# A minibinder against a winged helix-turn-helix regulator

The starting design is a 77-residue helical minibinder that lies across one helix of its target, a winged helix-turn-helix transcriptional regulator from Cyanobacteriota. All structures here are modelled, and every effect on binding is a computed judgment of the interface, not a measurement.

Target sequence: MTPVTTAQELCPLFKALADPRRLEVVLALAAGERCVCELTEQMGVAQSKLSFHLKVMREAGLLDSRVQGRWIYYRLRPEAIAELGDWLERLQTTAPSKAQSCC

Starting binder: SVIEAFSRVLHEVEDDFAAALRLFIRRLKAAGDFAAGREMLEIARELIRDIKFEDPKGARELEEAYRESARELGLNQ

Predicted starting complex, target first:
Amino acid sequence: MTPVTTAQELCPLFKALADPRRLEVVLALAAGERCVCELTEQMGVAQSKLSFHLKVMREAGLLDSRVQGRWIYYRLRPEAIAELGDWLERLQTTAPSKAQSCC
Amino acid sequence: SVIEAFSRVLHEVEDDFAAALRLFIRRLKAAGDFAAGREMLEIARELIRDIKFEDPKGARELEEAYRESARELGLNQ
């Protein structure tokens, strides 16, 4: 069973996801690694409109990038996705208790 | 945070970073939040550096917005 990740460790990941454009980037990367030109073509936007979002997601630890030749490739970090998924799954599988009466 | 607040401004201007930077810095100056303004300008500098070779037109537009925004905050005075 994976150790419980703290809210302090998860919060940057959730903040990076909490944007419609950045969610579109996640969906574009769901099937695998993409170079920046493939992302811009798939999403129908210029690179300059994505570069801030990609920077935010990389710095939060949601994405990795690598340079090969003249191209930058982006991929979702599988460990980051696993942390988010594990945390959400734990909430779903925990049997909720009813609140007790006050006083 | 600066990132969350700037992201909302980006959506107001359909992800036009130069327009968003000008608008955001003007709002921060009006609110007296010069620390957030300096933080956002540093992010913009990093972004310009990151895109300069792949998108030189976009980098030039952002450089212009950067210079104007730095003046708004009094950083080059």

Binder residues Ile3, Phe6 and Leu10 from helix 1, Phe17 from helix 2, and Ile43 and Leu47 from helix 3 gather around target Phe52. Polar contacts ring this hydrophobic cluster, including salt bridges from binder Asp15 to target Arg21 and from binder Glu46 to target Lys55.

## Along the target helix, from Gln47 to Phe52

My read on Phe17Lys, in binder helix 2, is a large predicted loss in affinity. The phenylalanine rests against target Phe52, whereas the lysine mutant cannot be placed reliably. A positive charge may be unwelcome so near target Lys49. The starting design stays.

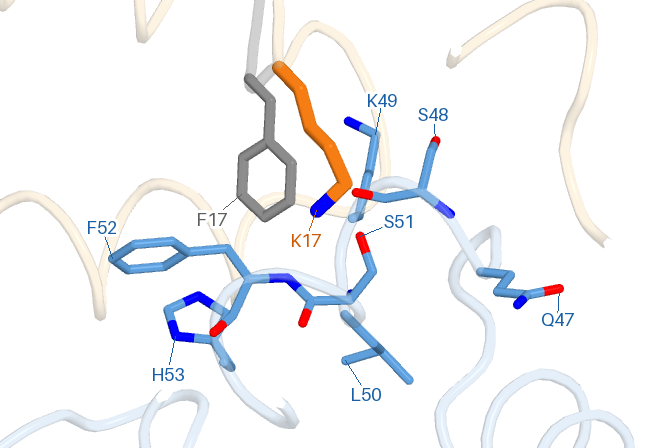
Phe17Lys laid onto the earlier pose near target Lys49, Ser51 and Phe52, with the old side chain gray, the new one orange and target residues blue. The close-ups each come from a single predicted structure, whose polar contacts are dashed; a bond that most other predictions lack is treated as absent in the text.

With Asn54 replacing glutamate in binder helix 3, the Glu54Asn mutant is predicted to engage the target more strongly. The glutamate touches and hydrogen-bonds to target Gln47, while the shorter, neutral asparagine lies against target Trp71. Binder Leu10 and Asp50 also gain contacts with target His53 and Ile72, respectively, suggesting a closer overall fit. This becomes the best design so far.

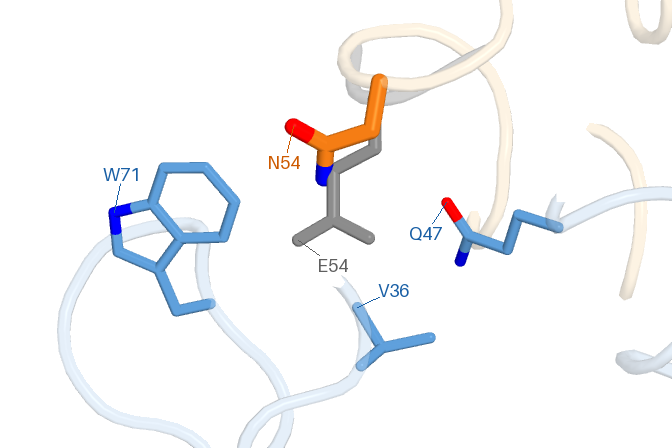
Glu54Asn beside target Val36, Gln47 and Trp71, with the old binder laid onto the new pose.

For binding, Phe17Glu is computed to be beneficial. The ring's contact with target Phe52 gives way to packing against Ser48 and hydrogen bonds to the Ser51 side chain and the backbone of Ser51 and Phe52. A carboxylate is a strong hydrogen-bond acceptor, which plausibly suits these early turns of the target helix. Binder Ile3 loses its packing with target Val56, as does binder Glu4 with target Lys15, but Glu17 is carried forward alongside Asn54.

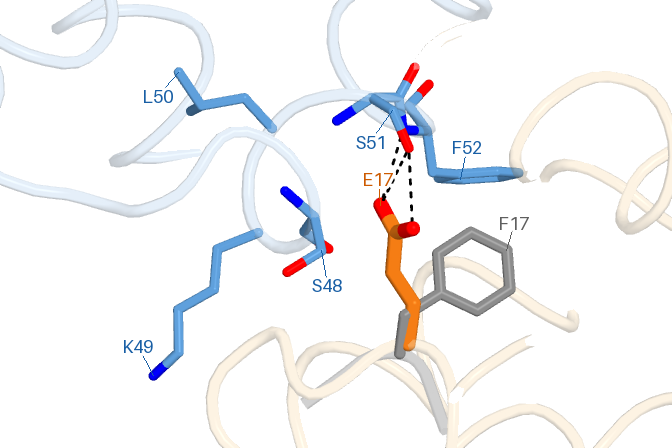
Phe17Glu beside target Ser48, Ser51 and Phe52.

Set against the best design so far, Asp50Glu in binder helix 3 is judged about equivalent in predicted binding. Both residues make a backbone hydrogen bond to target Gln47 and touch Ile72. The longer glutamate adds a salt bridge to target Arg58, whose value may be offset by the cost of ordering a flexible side chain. Asp50 stays.

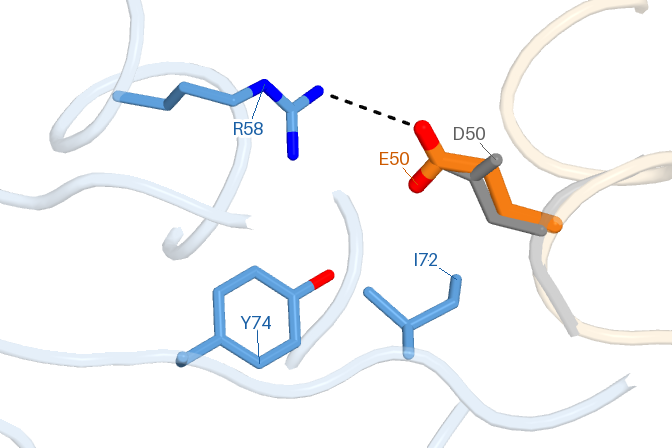
Asp50Glu near target Arg58, Ile72 and Tyr74.

I read Asn54Phe with Gly58Gln, in binder helices 3 and 4, as a steep drop in expected affinity. Beforehand, Asn54 meets target Trp71 and Gly58 only grazes target Ser48; afterwards, no dependable binding arrangement emerges. Both mutations add bulk and could crowd this edge, though their effects cannot be separated. Neither is kept.

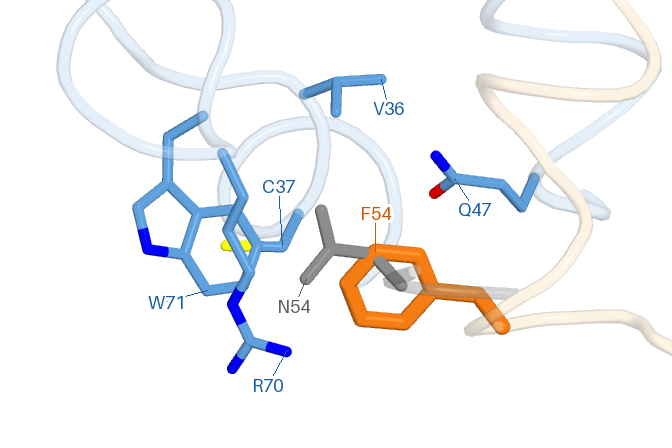
Asn54Phe among target Val36, Gln47, Arg70 and Trp71.

With Phe6Tyr in binder helix 1 and Phe53Asp in helix 3, modelled engagement fades. Tyrosine preserves the contact with target Phe52, and aspartate stays against target Arg70 while adding a backbone hydrogen bond to it. The contacts do not explain the decline, and either mutation could be responsible. Both are dropped.

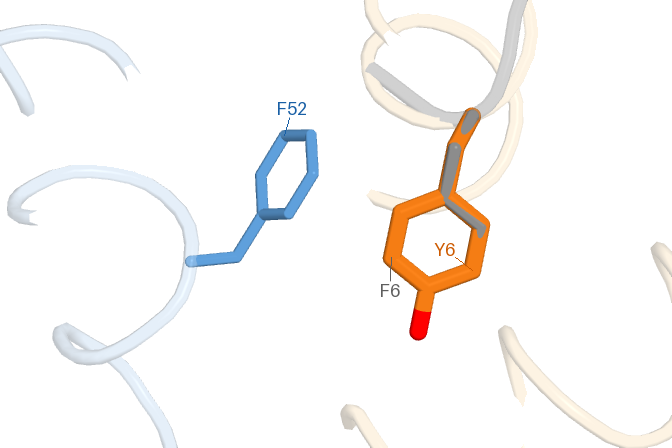
Phe6Tyr next to target Phe52.

Glu17Trp is predicted to be very harmful to binding. Tryptophan restores an aromatic contact with target Phe52 but gives up the glutamate's hydrogen bonds. Binder Leu10 also leaves target His53, and target Lys49 loses a backbone hydrogen bond from binder Glu14 and packing from binder Asp15. The large ring seems to disturb the neighbouring loop, and Glu17 remains.

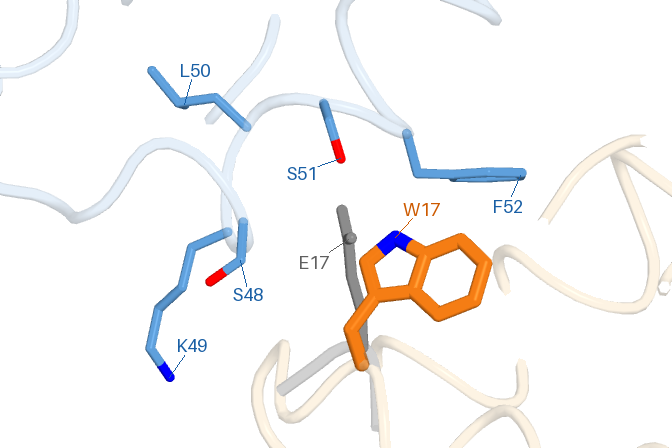
Glu17Trp beside target Lys49, Ser51 and Phe52.

Compared with the best design so far, the Ile3Leu and Glu17Gln mutant is judged far worse in computed binding. Binder Ile3 normally touches target Phe52, and Glu17 hydrogen-bonds to target Ser51 and Phe52. Although both swaps roughly preserve size, the mutant has no trustworthy placement. This pair alone cannot show which change matters, and it is set aside.

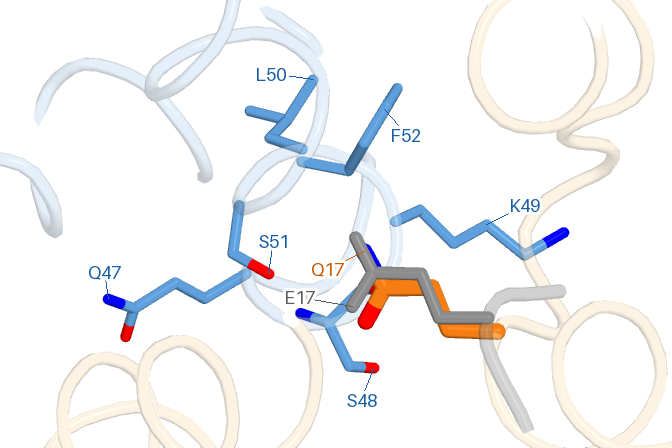
Glu17Gln from the double mutant, laid onto the earlier pose near target Ser48, Ser51 and Phe52.

## Where the binder helices meet Ser48, Ser51 and Phe52

My read on Ser7Trp in binder helix 1, together with Ile51Thr in helix 3, is a large loss in predicted affinity. Serine only brushes target Arg22 and Phe52, while tryptophan presses against Phe52. Threonine keeps the isoleucine's contacts with target Gln47 and Ser48. Binder Asn54 gains target Val36, Cys37 and Gln47 as partners while binder Leu10 loses target His53, hinting at a shifted fit. Neither mutation is retained.

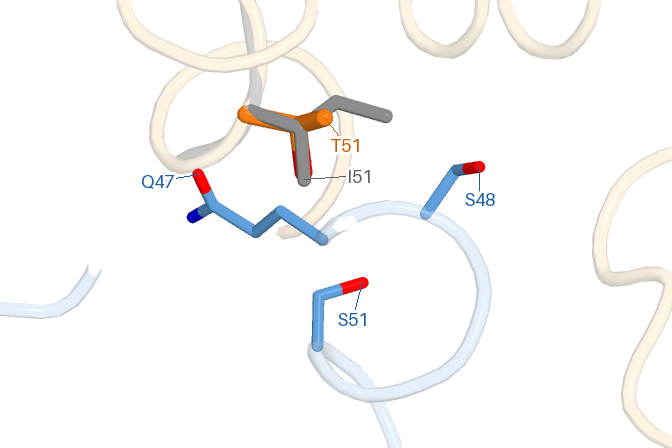
Ile51Thr beside target Gln47, Ser48 and Ser51.

With Ser7Trp alone, engagement is again expected to fade sharply. The indole reaches target Lys15, Arg22 and Phe52, making much more contact than the serine, and binder Glu46 no longer sits near the like charge of target Glu59. These apparently helpful changes do not explain the result, though the site may accept a large ring only with strain. Ser7 stays.

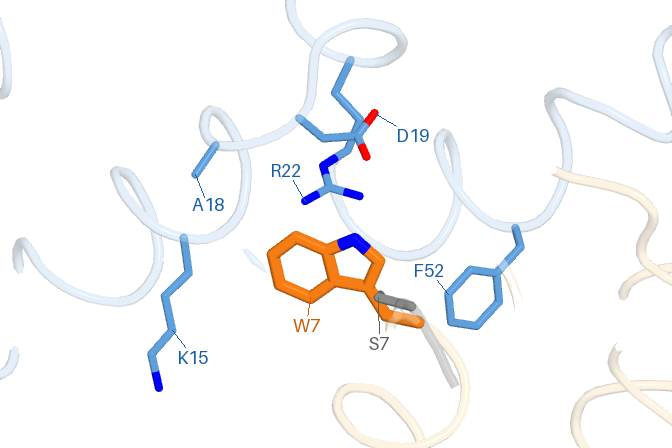
Ser7Trp among target Lys15, Arg22 and Phe52.

For modelled binding, Phe6Leu is strongly detrimental. Leucine still touches target Phe52, but binder Ile3 moves from that ring to target Val56. Binder Ser7 gains a hydrogen bond to target Arg22, and binder Glu17 meets target Lys49. I infer that these additions cannot replace the broad aromatic surface of Phe6, which is retained.

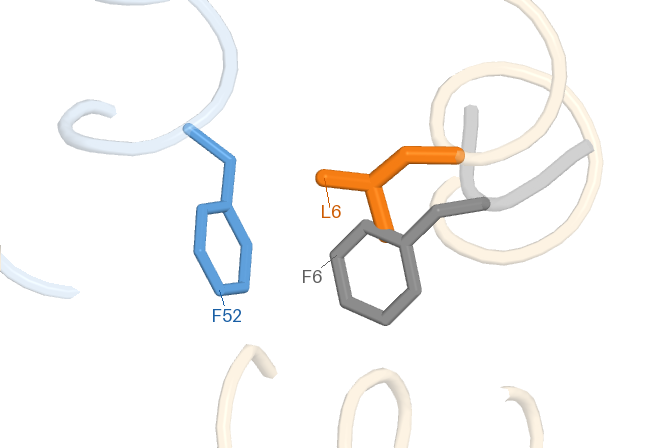
Phe6Leu next to target Phe52.

The Ile3Leu and Ile51Gln mutant comes out worse in predicted binding than the best design so far. Leucine maintains the contact with target Phe52. Glutamine keeps those with target Gln47 and Ser48, and also touches and hydrogen-bonds to Ser51. Shielding an amide from water may cost more than that bond returns, but the leucine could equally be responsible. Both isoleucines stay.

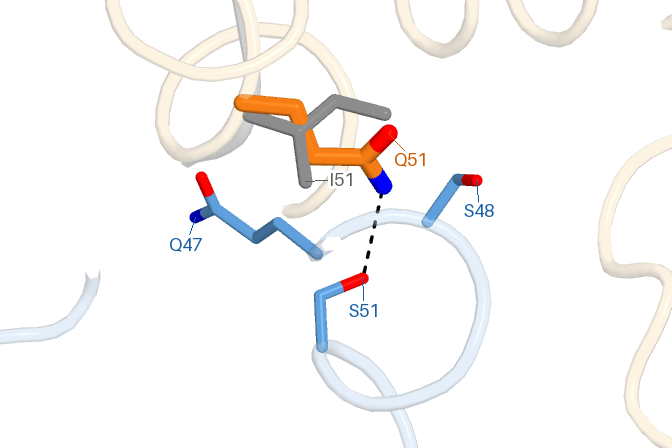
Ile51Gln beside target Gln47, Ser48 and Ser51.

I read Phe6Val with Ile51Asn as a major fall in computed affinity. The original binder residues cover target Phe52 and the Gln47–Ser48 pair, respectively, and the mutant cannot be positioned with confidence. Losing hydrophobic surface at both sites is a plausible cause, although neither mutation is isolated. The pair is discarded.

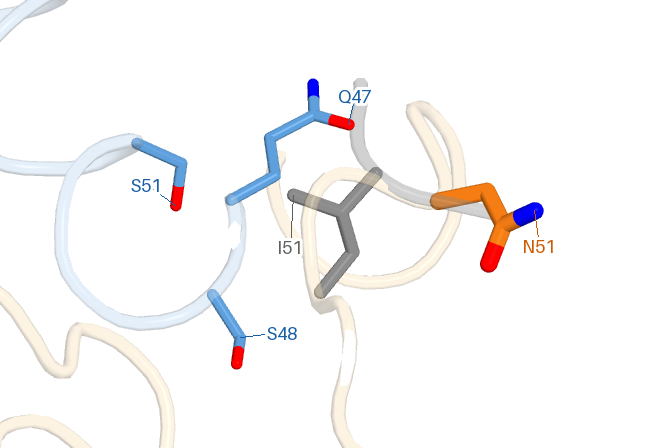
Ile51Asn laid onto the earlier pose near target Gln47, Ser48 and Ser51.

With Glu17Gln alone, predicted engagement weakens greatly. The glutamate's hydrogen bonds to target Ser51 and Phe52 give way to a complex with no reliable geometry. Glutamine has nearly the same shape but lacks the charge and swaps an acceptor for a donor, so the carboxylate itself appears important. This change could also account for the earlier result with Ile3Leu and Glu17Gln. Glu17 stays.

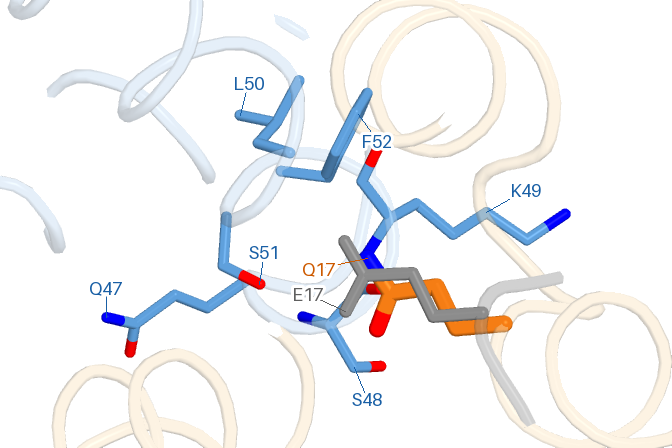
Glu17Gln laid onto the earlier pose near target Ser48, Ser51 and Phe52.

## Around target Lys49 and Lys55

Ile3Met in binder helix 1, with Glu14Asp in the following loop, is predicted to benefit binding. Where isoleucine touches only target Phe52, the longer, flexible methionine also reaches Lys55 and Val56. Aspartate keeps the backbone hydrogen bond to target Lys49 and adds a salt bridge to it, while binder Asp15 settles against target His53. Either mutation or both may supply the gain, and both enter the best design so far.

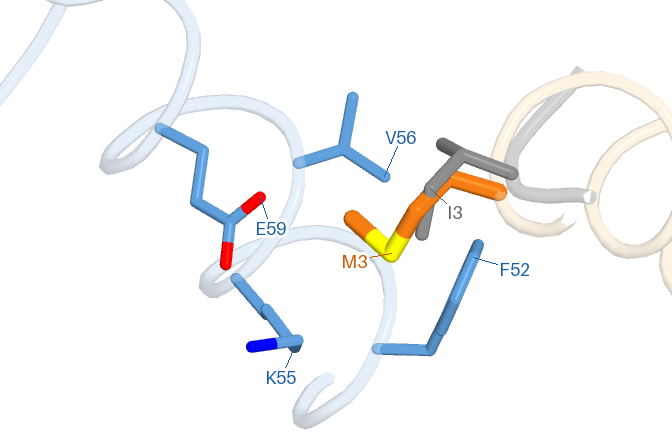
Ile3Met near target Phe52, Lys55 and Val56.

Against that design, Glu4Leu in binder helix 1 with Glu46Arg in helix 3 is judged far worse in modelled binding. Leucine trades a salt bridge with target Lys15 for simple packing. Arginine forfeits the salt bridges to target Lys55 and Arg58 and puts a positive charge near Lys55. Poorer charge pairing is the likely cause, though each mutation's share is unknown. Both glutamates stay.

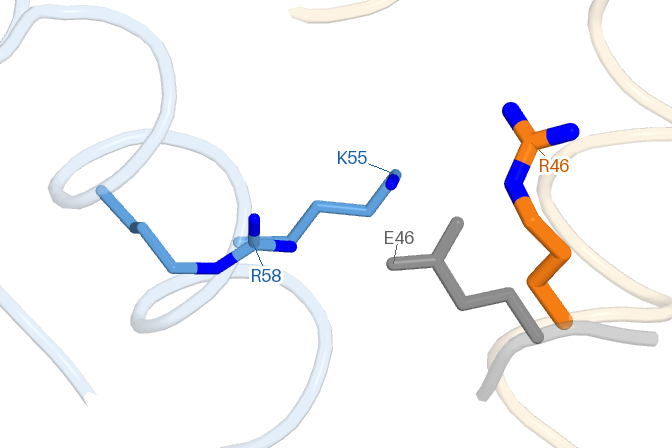
Glu46Arg near target Lys55 and Arg58.

My read on Glu17Arg is a large loss in expected affinity. The glutamate nestles against target Ser48 and bonds to Ser51 and Phe52, but the arginine mutant finds no convincing placement. A long, positive hydrogen-bond donor seems ill suited to this site, consistent with the lysine result. The mutation is not kept.

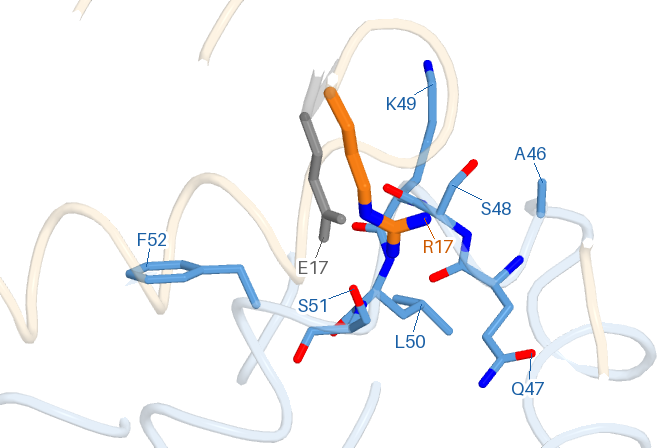
Glu17Arg laid onto the earlier pose near target Ser48, Lys49, Ser51 and Phe52.

## The whole interface

The best design overall carries Ile3Met, Glu14Asp, Phe17Glu and Glu54Asn. It is predicted to bind far better than the starting design, and its interface is modelled with confidence.

Final binder: SVMEAFSRVLHEVDDDEAAALRLFIRRLKAAGDFAAGREMLEIARELIRDIKFNDPKGARELEEAYRESARELGLNQ

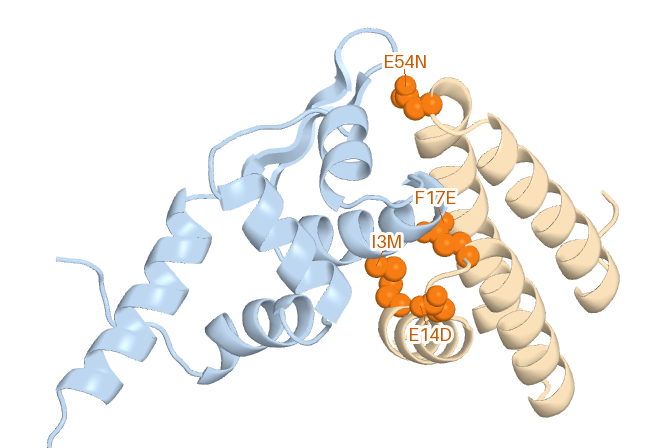
The final complex, with the target pale blue, the binder pale orange and side chains that differ from the start as orange spheres.

The predictions favor a hydrophobic cradle for target Phe52, built from binder Met3, Phe6, Leu10, Ile43 and Leu47. Phenylalanine is strongly preferred over leucine at binder position 6. At position 17 they favor glutamate, bonded to target Ser51 and the adjacent backbone, over every aromatic, basic or amide alternative tried. Near target Trp71, asparagine suits binder position 54 better than glutamate.

Around the rim, the favored design sets binder Glu4, Asp14, Asp15 and Glu46 opposite target Lys15, Lys49, Arg21 and the Lys55–Arg58 pair, respectively. Support for binder Met3, Asp14, Ile51 and the acids at positions 4 and 46 comes only from paired mutations, so it is less certain. The predictions argue against tryptophan at binder position 7, positive charges facing the target's basic helix, and assuming that an added contact means a better fit.